Researcher: The target is Tail protein X from Pseudomonadota: MTKRDPINYRVRNGERLDQIIYRHYDIKSDELSDILEFIYVSNPHLAAIKQPFKTPLTIFLPSLPELVKSQGVNLWD

The starting nanobody is: QVQLQESGGGLVQAGDSLRLSCTTSGSGFIILATGWFRQAPGEEREFGASIESDGSTDYADSVKGRFTISRDNAKNTVYLQMNSLKAEDTAVYYCAAIVRLPRVRRLGLKYWGQGTQVTVSS

Modelled complex:
Amino acid sequence: MTKRDPINYRVRNGERLDQIIYRHYDIKSDELSDILEFIYVSNPHLAAIKQPFKTPLTIFLPSLPELVKSQGVNLWD
Amino acid sequence: QVQLQESGGGLVQAGDSLRLSCTTSGSGFIILATGWFRQAPGEEREFGASIESDGSTDYADSVKGRFTISRDNAKNTVYLQMNSLKAEDTAVYYCAAIVRLPRVRRLGLKYWGQGTQVTVSS
Repeated sequence: MTKRDPINYRVRNGERLDQIIYRHYDIKSDELSDILEFIYVSNPHLAAIKQPFKTPLTIFLPSLPELVKSQGVNLWD
Repeated sequence: QVQLQESGGGLVQAGDSLRLSCTTSGSGFIILATGWFRQAPGEEREFGASIESDGSTDYADSVKGRFTISRDNAKNTVYLQMNSLKAEDTAVYYCAAIVRLPRVRRLGLKYWGQGTQVTVSS
């Protein structure tokens, strides 16, 4: 799967954000911290919410653009 | 979110010039590079030209000397000046940008425009 539509995801009681991200985006473990930053920028309200989550809570999960390495010789590779 | 909008495509004759524009909208990102790619019918998308944040430019051999990439930072717009156009330049031209979030150093995000058709008749 190369692209997903954005969704507003209704959290299930007891979930953590990393579980939701891994399940939804199918990313690698070394990408998680950078994707978490993208999700927090997209959901500023989450900064004040403890995990594991309690309901009700809705999280916006944006479409993830193509991920590339931001440093190195071949940015367009 | 970052969005790219291309403009300036059209139908021209061989030898003519066109200038393509790519305007980037969105805030909260650092633009690392902007580039132009093209795709002819039945072919893979190929690199044309790019400009990095430091002003460095790069061109595919097939367009060197004919195409010039430039940037107007005040308008968040990158231009592709295409001179001496040939039938072989007929393609959909796509703008692409690589950006990053300010606090993220390793992961870049690549965004594409929707494309603008350039058709060169002889």

All structures and binding outcomes here are computed, not measured.

The first trial is E52Y+V104T+G108Y, numbering sequentially along the chain. In CDR2, E52 grazes target L75. In CDR3, V104 rests against target D34 and E37, and G108 pairs backbones with target V68. Is this a better binder than the start?

Modeller: No, it is predicted to be far poorer, with no reliable bound pose. Tyrosine at 108 may crowd the paired backbones, but the swaps cannot be separated.

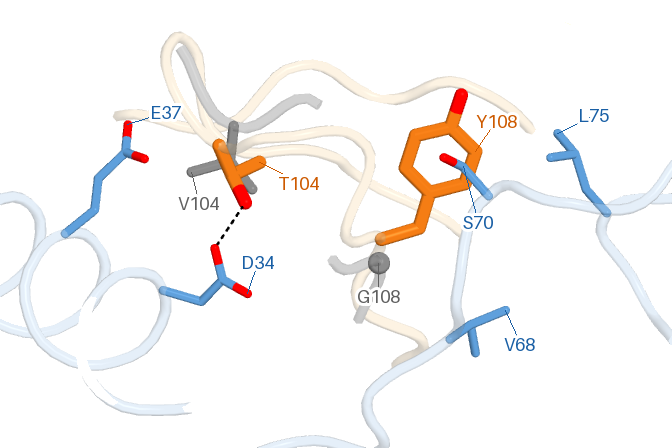
G108Y and V104T near target D34, E37, V68 and S70, with old side chains gray, new ones orange and target residues blue. The close-ups each come from a single predicted structure, whose polar contacts are dashed; the discussion ignores those that don't recur across predictions.

Researcher: In CDR3, K110 pairs backbones with target E66, forms a salt bridge to it, and touches target V68 and W76. Is K110L likely to gain or lose affinity?

Modeller: Likely neither; predicted affinity holds, and the start remains the current lead. Leucine keeps the backbone bond and packing, suggesting that the salt bridge is dispensable.

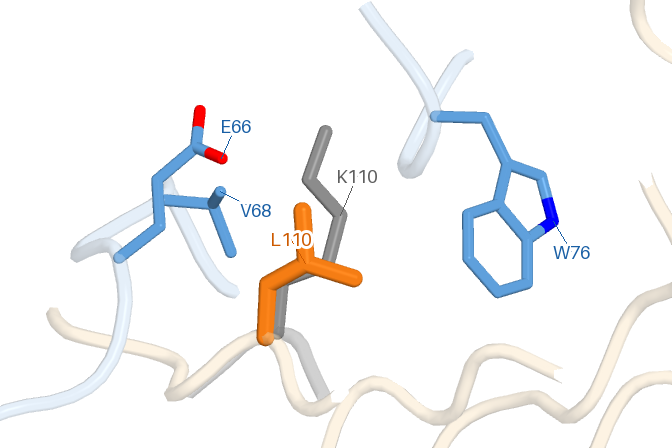
K110L beside target E66, V68 and W76.

Researcher: L32 in CDR1 touches target S70. In CDR3, R103 forms a salt bridge with target E37, and L109 lies against target F38 and P65. Does L32P+R103K+L109V cost any binding?

Modeller: Yes, predicted binding falls sharply, and no dependable pose emerges. Proline might distort CDR1, or valine might underfill the hydrophobic patch.

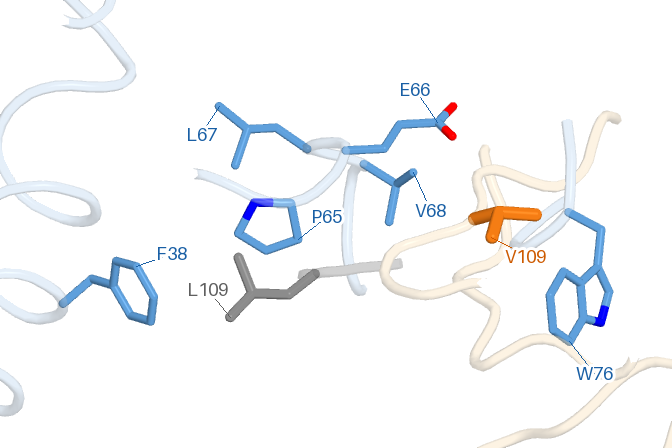
L109V, overlaid on the earlier design's pose, near target F38, P65 and L67.

Researcher: In CDR3, L101 contacts target E37 and F38, while L107 touches target D34, I35 and L67 and bonds to D34 through its backbone. K110 meets target E66, V68 and W76. Is L101Y+L107I+K110R an improvement or a regression?

Modeller: A predicted regression. R110 keeps lysine's contacts and adds a bond to the target's W76 backbone, while Y101 trades target E37 for V41. I107 loses target I35 and the D34 hydrogen bond, and binder R105 releases target Q71. Those losses may outweigh the gains.

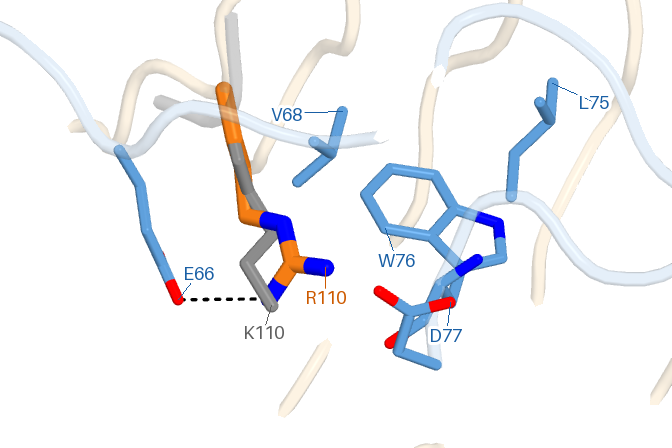
K110R with target E66, V68 and W76.

Researcher: G108 offers only its backbone bond to target V68. What does G108D do to affinity?

Modeller: It leaves predicted affinity about the same, so glycine stays. Aspartate keeps that bond and adds one to target S70, while binder L32 and R105 lose S70. Neighbouring CDR3 backbone gains bonds to target D34, so the exchanges plausibly cancel.

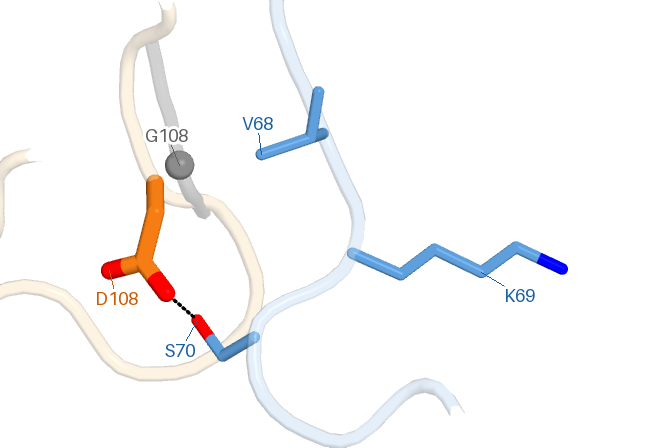
G108D alongside target V68, K69 and S70.

Researcher: V104 sits against target D34 and E37, and L109 against target F38 and P65. Does V104H+L109F make a better binder than the current lead?

Modeller: Yes, it is predicted to bind better and becomes the current lead. H104 adds target S33 and hydrogen bonds to E37. F109 extends to target I35 and L67, which binder L107 gives up. The aromatic ring may fill the space between the target's helix and strand better, though neither swap is isolated.

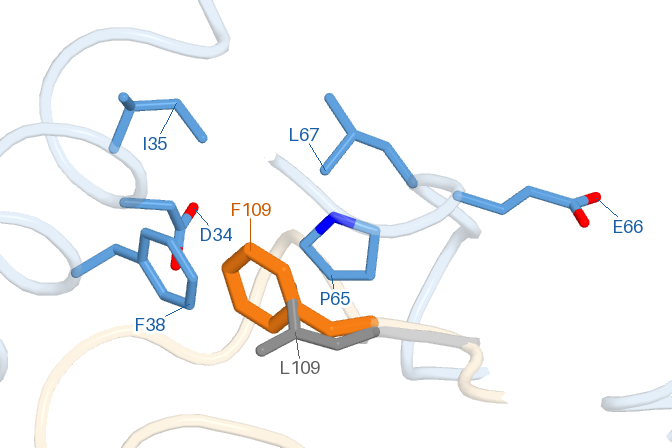
L109F among target I35, F38, P65 and L67.

Researcher: T34 in CDR1 only brushes target W76, and L101 contacts target E37 and F38. Should T34D+L101W gain or lose affinity?

Modeller: It is expected to lose a great deal. The binder's new aspartate still skims target W76, and W101 adds target V41, but CDR1's F29 loses target F38. Tryptophan may displace F29, or the added charge may be poorly accommodated.

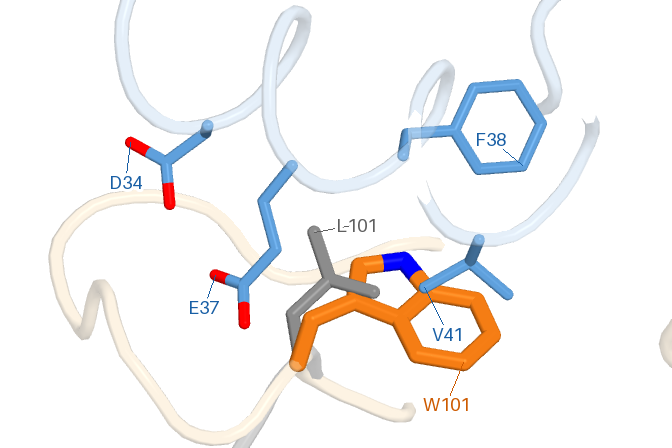
L101W near target E37, F38 and V41.

Researcher: In CDR3, R106 and G108 pair backbones with target S70 and V68 respectively, and F109 covers target I35, F38, P65 and L67. Is there a cost to R106K+G108L+F109I?

Modeller: Yes, a large predicted loss. No trustworthy pose is available to explain it, though crowding at 108 and removing the ring at 109 are plausible causes.

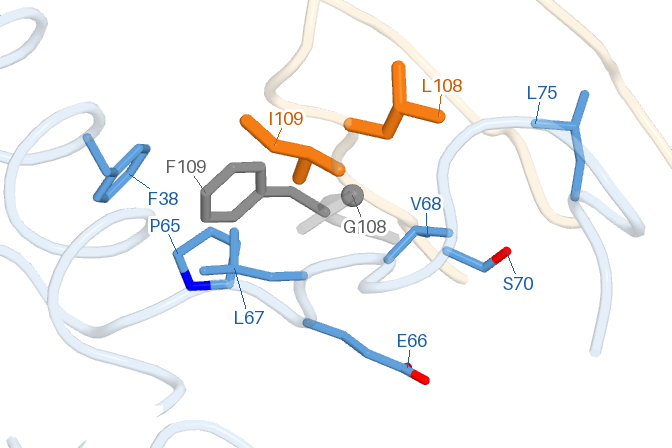
F109I and G108L near target F38, P65, L67 and V68.

Researcher: L32 touches target S70, L101 meets target E37 and F38, and K110 lies against target E66, V68 and W76. Is L32I+L101P+K110L a step forward or back?

Modeller: A predicted step forward, and the current lead now carries all three. I32 keeps target S70, P101 keeps target E37, and L110 gives up only the salt bridge. Binder F29 gains target V41 and R106 bonds to the target's D30 backbone, although H104 and F109 shed some contacts. K110L was neutral alone, so proline shaping CDR3, or isoleucine adjusting CDR1, may be responsible.

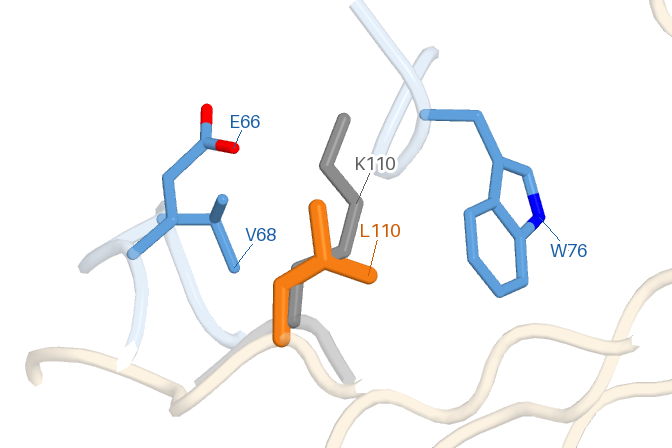
K110L against target E66, V68 and W76.

Researcher: In the current lead, H104 has no persistent contact with the target. How does H104A affect affinity?

Modeller: It raises predicted affinity, so alanine joins the current lead. A104 nestles against target D34, the R105 backbone bonds to that same aspartate, and P101 gains target F38. A small side chain probably lets the loop settle against the helix.

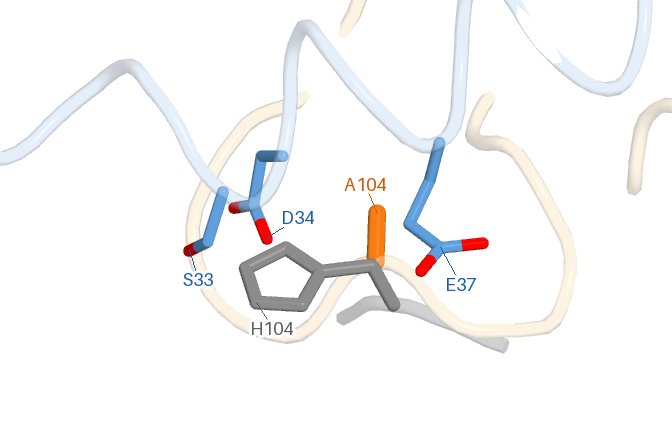
H104A beside target S33, D34 and E37.

Researcher: A104 touches target D34. R106 holds target D30 by a salt bridge and hydrogen bond, while its backbone bonds to target D34 and S70. Is A104L+R106N a better binder?

Modeller: No, it is modelled as much poorer. L104 finds no lasting contact, and N106 keeps the backbone bonds but loses target D30. The P101 and R105 contacts gained with alanine also vanish, suggesting that bulk at 104 unseats the loop.

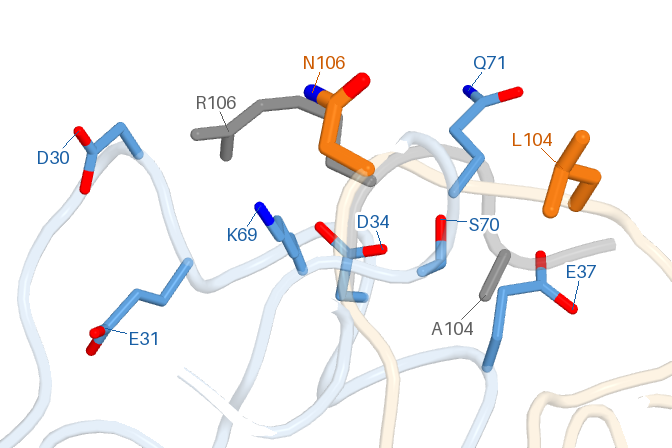
R106N and A104L near target D30, D34, E37 and S70.

Researcher: F29 rests on target F38 and V41, R106 links target D30, D34 and S70, and L107 touches target E31 and D34. Would F29P+R106K+L107G gain or lose affinity?

Modeller: It is predicted to lose heavily, and its placement is uncertain. Removing large hydrophobic side chains may strip packing from the target's helix, while glycine may loosen CDR3.

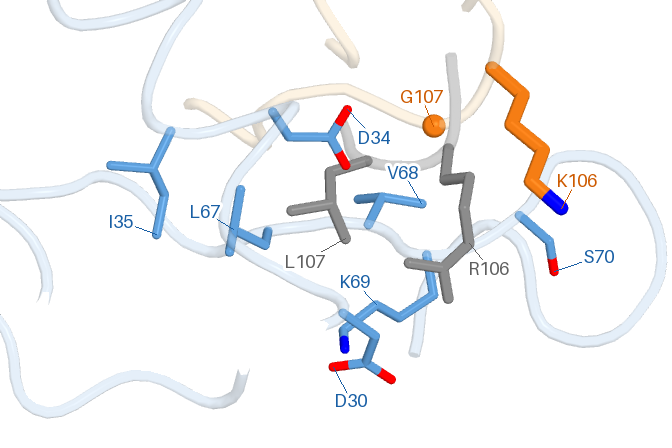
R106K and L107G near target D30, D34, I35 and S70.

Researcher: In CDR1, I32 contacts target S70 and A33 contacts target W76. P101 meets target E37 and F38. Does I32A+A33H+P101Y cost anything?

Modeller: Yes, much of the predicted binding. H33 adds target L75, but A32 loses its contact and Y101 moves from target E37 toward V41. Binder F29 loses target F38 and V41. As with tryptophan, a large ring at 101 may compete with F29, though neither is tested alone.

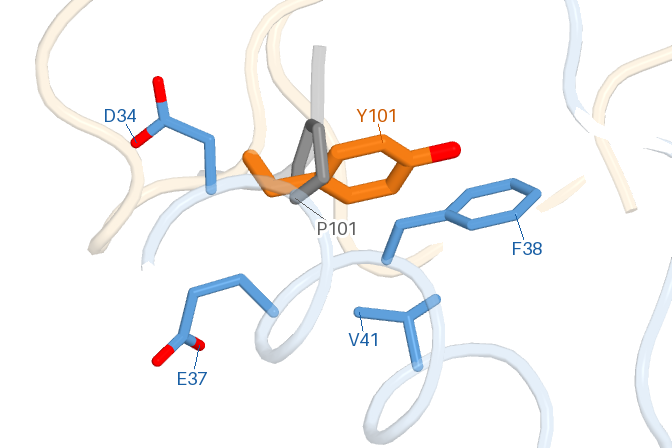
P101Y beside target E37, F38 and V41.

Researcher: R106 reaches target D30 with its side chain, and target D34 and S70 with its backbone. Is R106K alone an improvement or a regression?

Modeller: Neither; it is predicted to be on par, and arginine stays. Lysine loses target D30 but preserves the backbone bonds, which seem to matter more. This points to the accompanying swaps in the earlier losses involving R106K.

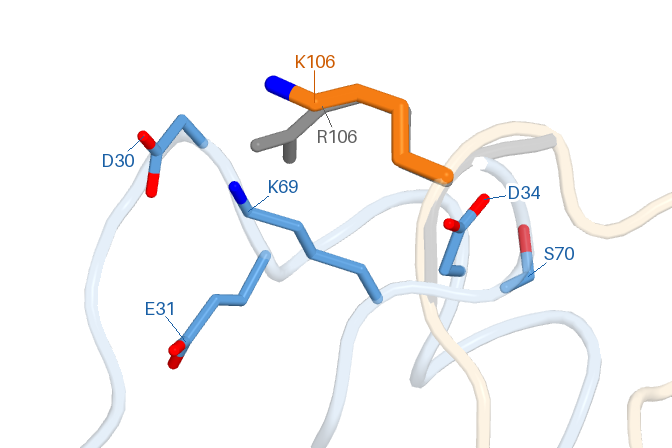
R106K with target D30, D34 and S70.

Researcher: G108 still pairs backbones with target V68. What does G108K do to affinity?

Modeller: It greatly reduces computed affinity. Lysine keeps the pairing and leans on target V68, but binder I32 and R106 both lose target S70. Since aspartate was tolerated in the starting design, the likely trouble is lysine's length or positive charge.

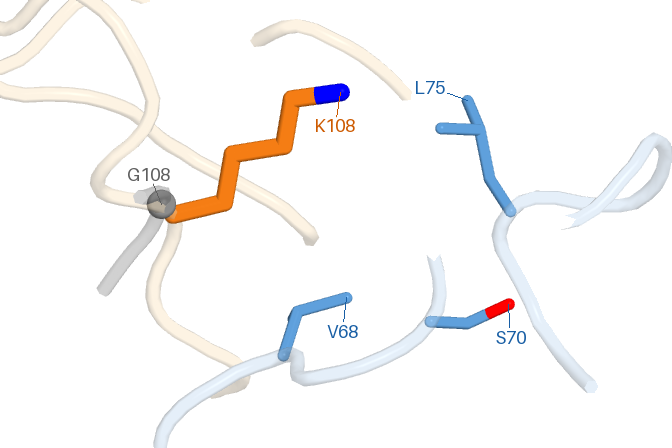
G108K near target V68, S70 and L75.

Researcher: F109 now lies against target F38, P65 and L67. Does F109I give a better binder?

Modeller: No, a poorer one by prediction. Isoleucine keeps those partners and even adds target L64, so the contacts do not explain the loss. A flat ring may fit this patch better than a branched chain.

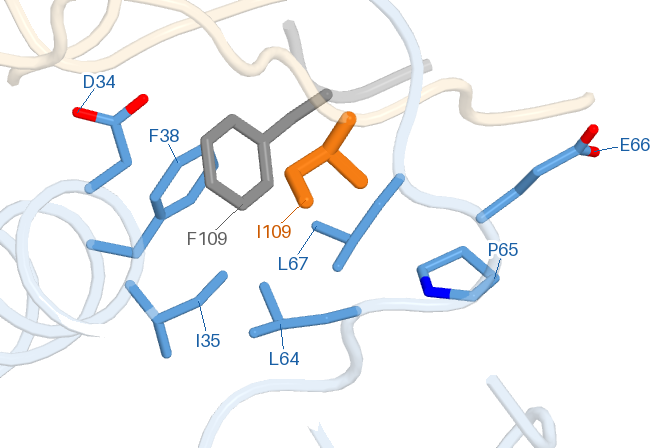
F109I among target F38, L64, P65 and L67.

Researcher: L110 pairs backbones with target E66 and touches target E66, V68 and W76. Is L110V likely to gain or lose affinity?

Modeller: Likely neither; modelled affinity holds, and leucine stays. Valine no longer reaches target W76 but retains the rest, which apparently suffices.

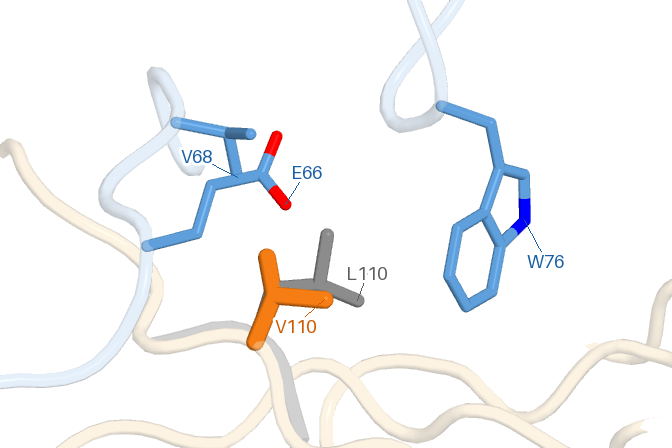
L110V beside target E66, V68 and W76.

Researcher: Which design is best overall?

Modeller: The one carrying L32I+L101P+V104A+L109F+K110L, predicted to bind far better than the start, with a confidently modelled interface: QVQLQESGGGLVQAGDSLRLSCTTSGSGFIIIATGWFRQAPGEEREFGASIESDGSTDYADSVKGRFTISRDNAKNTVYLQMNSLKAEDTAVYYCAAIVRPPRARRLGFLYWGQGTQVTVSS

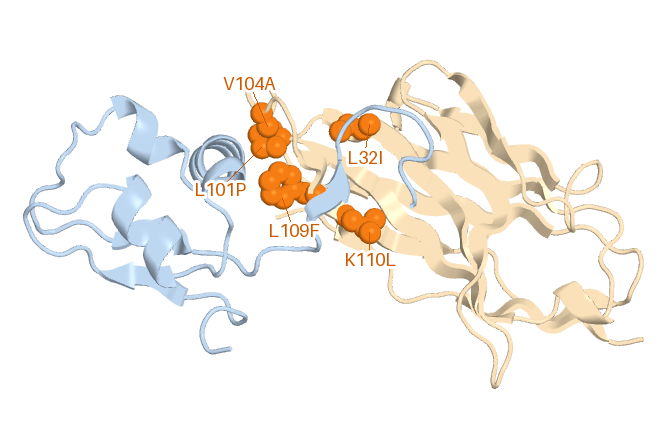
The final complex, with the target pale blue, the binder pale orange and side chains that differ from the start as orange spheres.

Researcher: What does this target want from a binder?

Modeller: The predictions favor a CDR3 whose backbone at 106, 108 and 110 pairs with target S70, V68 and E66. Arginine or lysine serves at 106, and lysine, leucine or valine at 110, so salt bridges there appear optional. Position 108 suits glycine and tolerates aspartate.

Along the target's helix, they favor a small alanine at 104 against target D34, and phenylalanine at 109 between target F38, P65 and L67. Binder F29, a compact P101 and L107 also cover the helix, although their support comes only from combined swaps. Target W76 sits among binder A33, F37, S50, A96 and I98, a mostly hydrophobic pocket that is largely untested.

The predictions argue against lysine at 108 and isoleucine at 109. Less certainly, they disfavor other bulky residues at 108, large side chains at 104, big rings at 101, and stripping the packing from 29 and 107.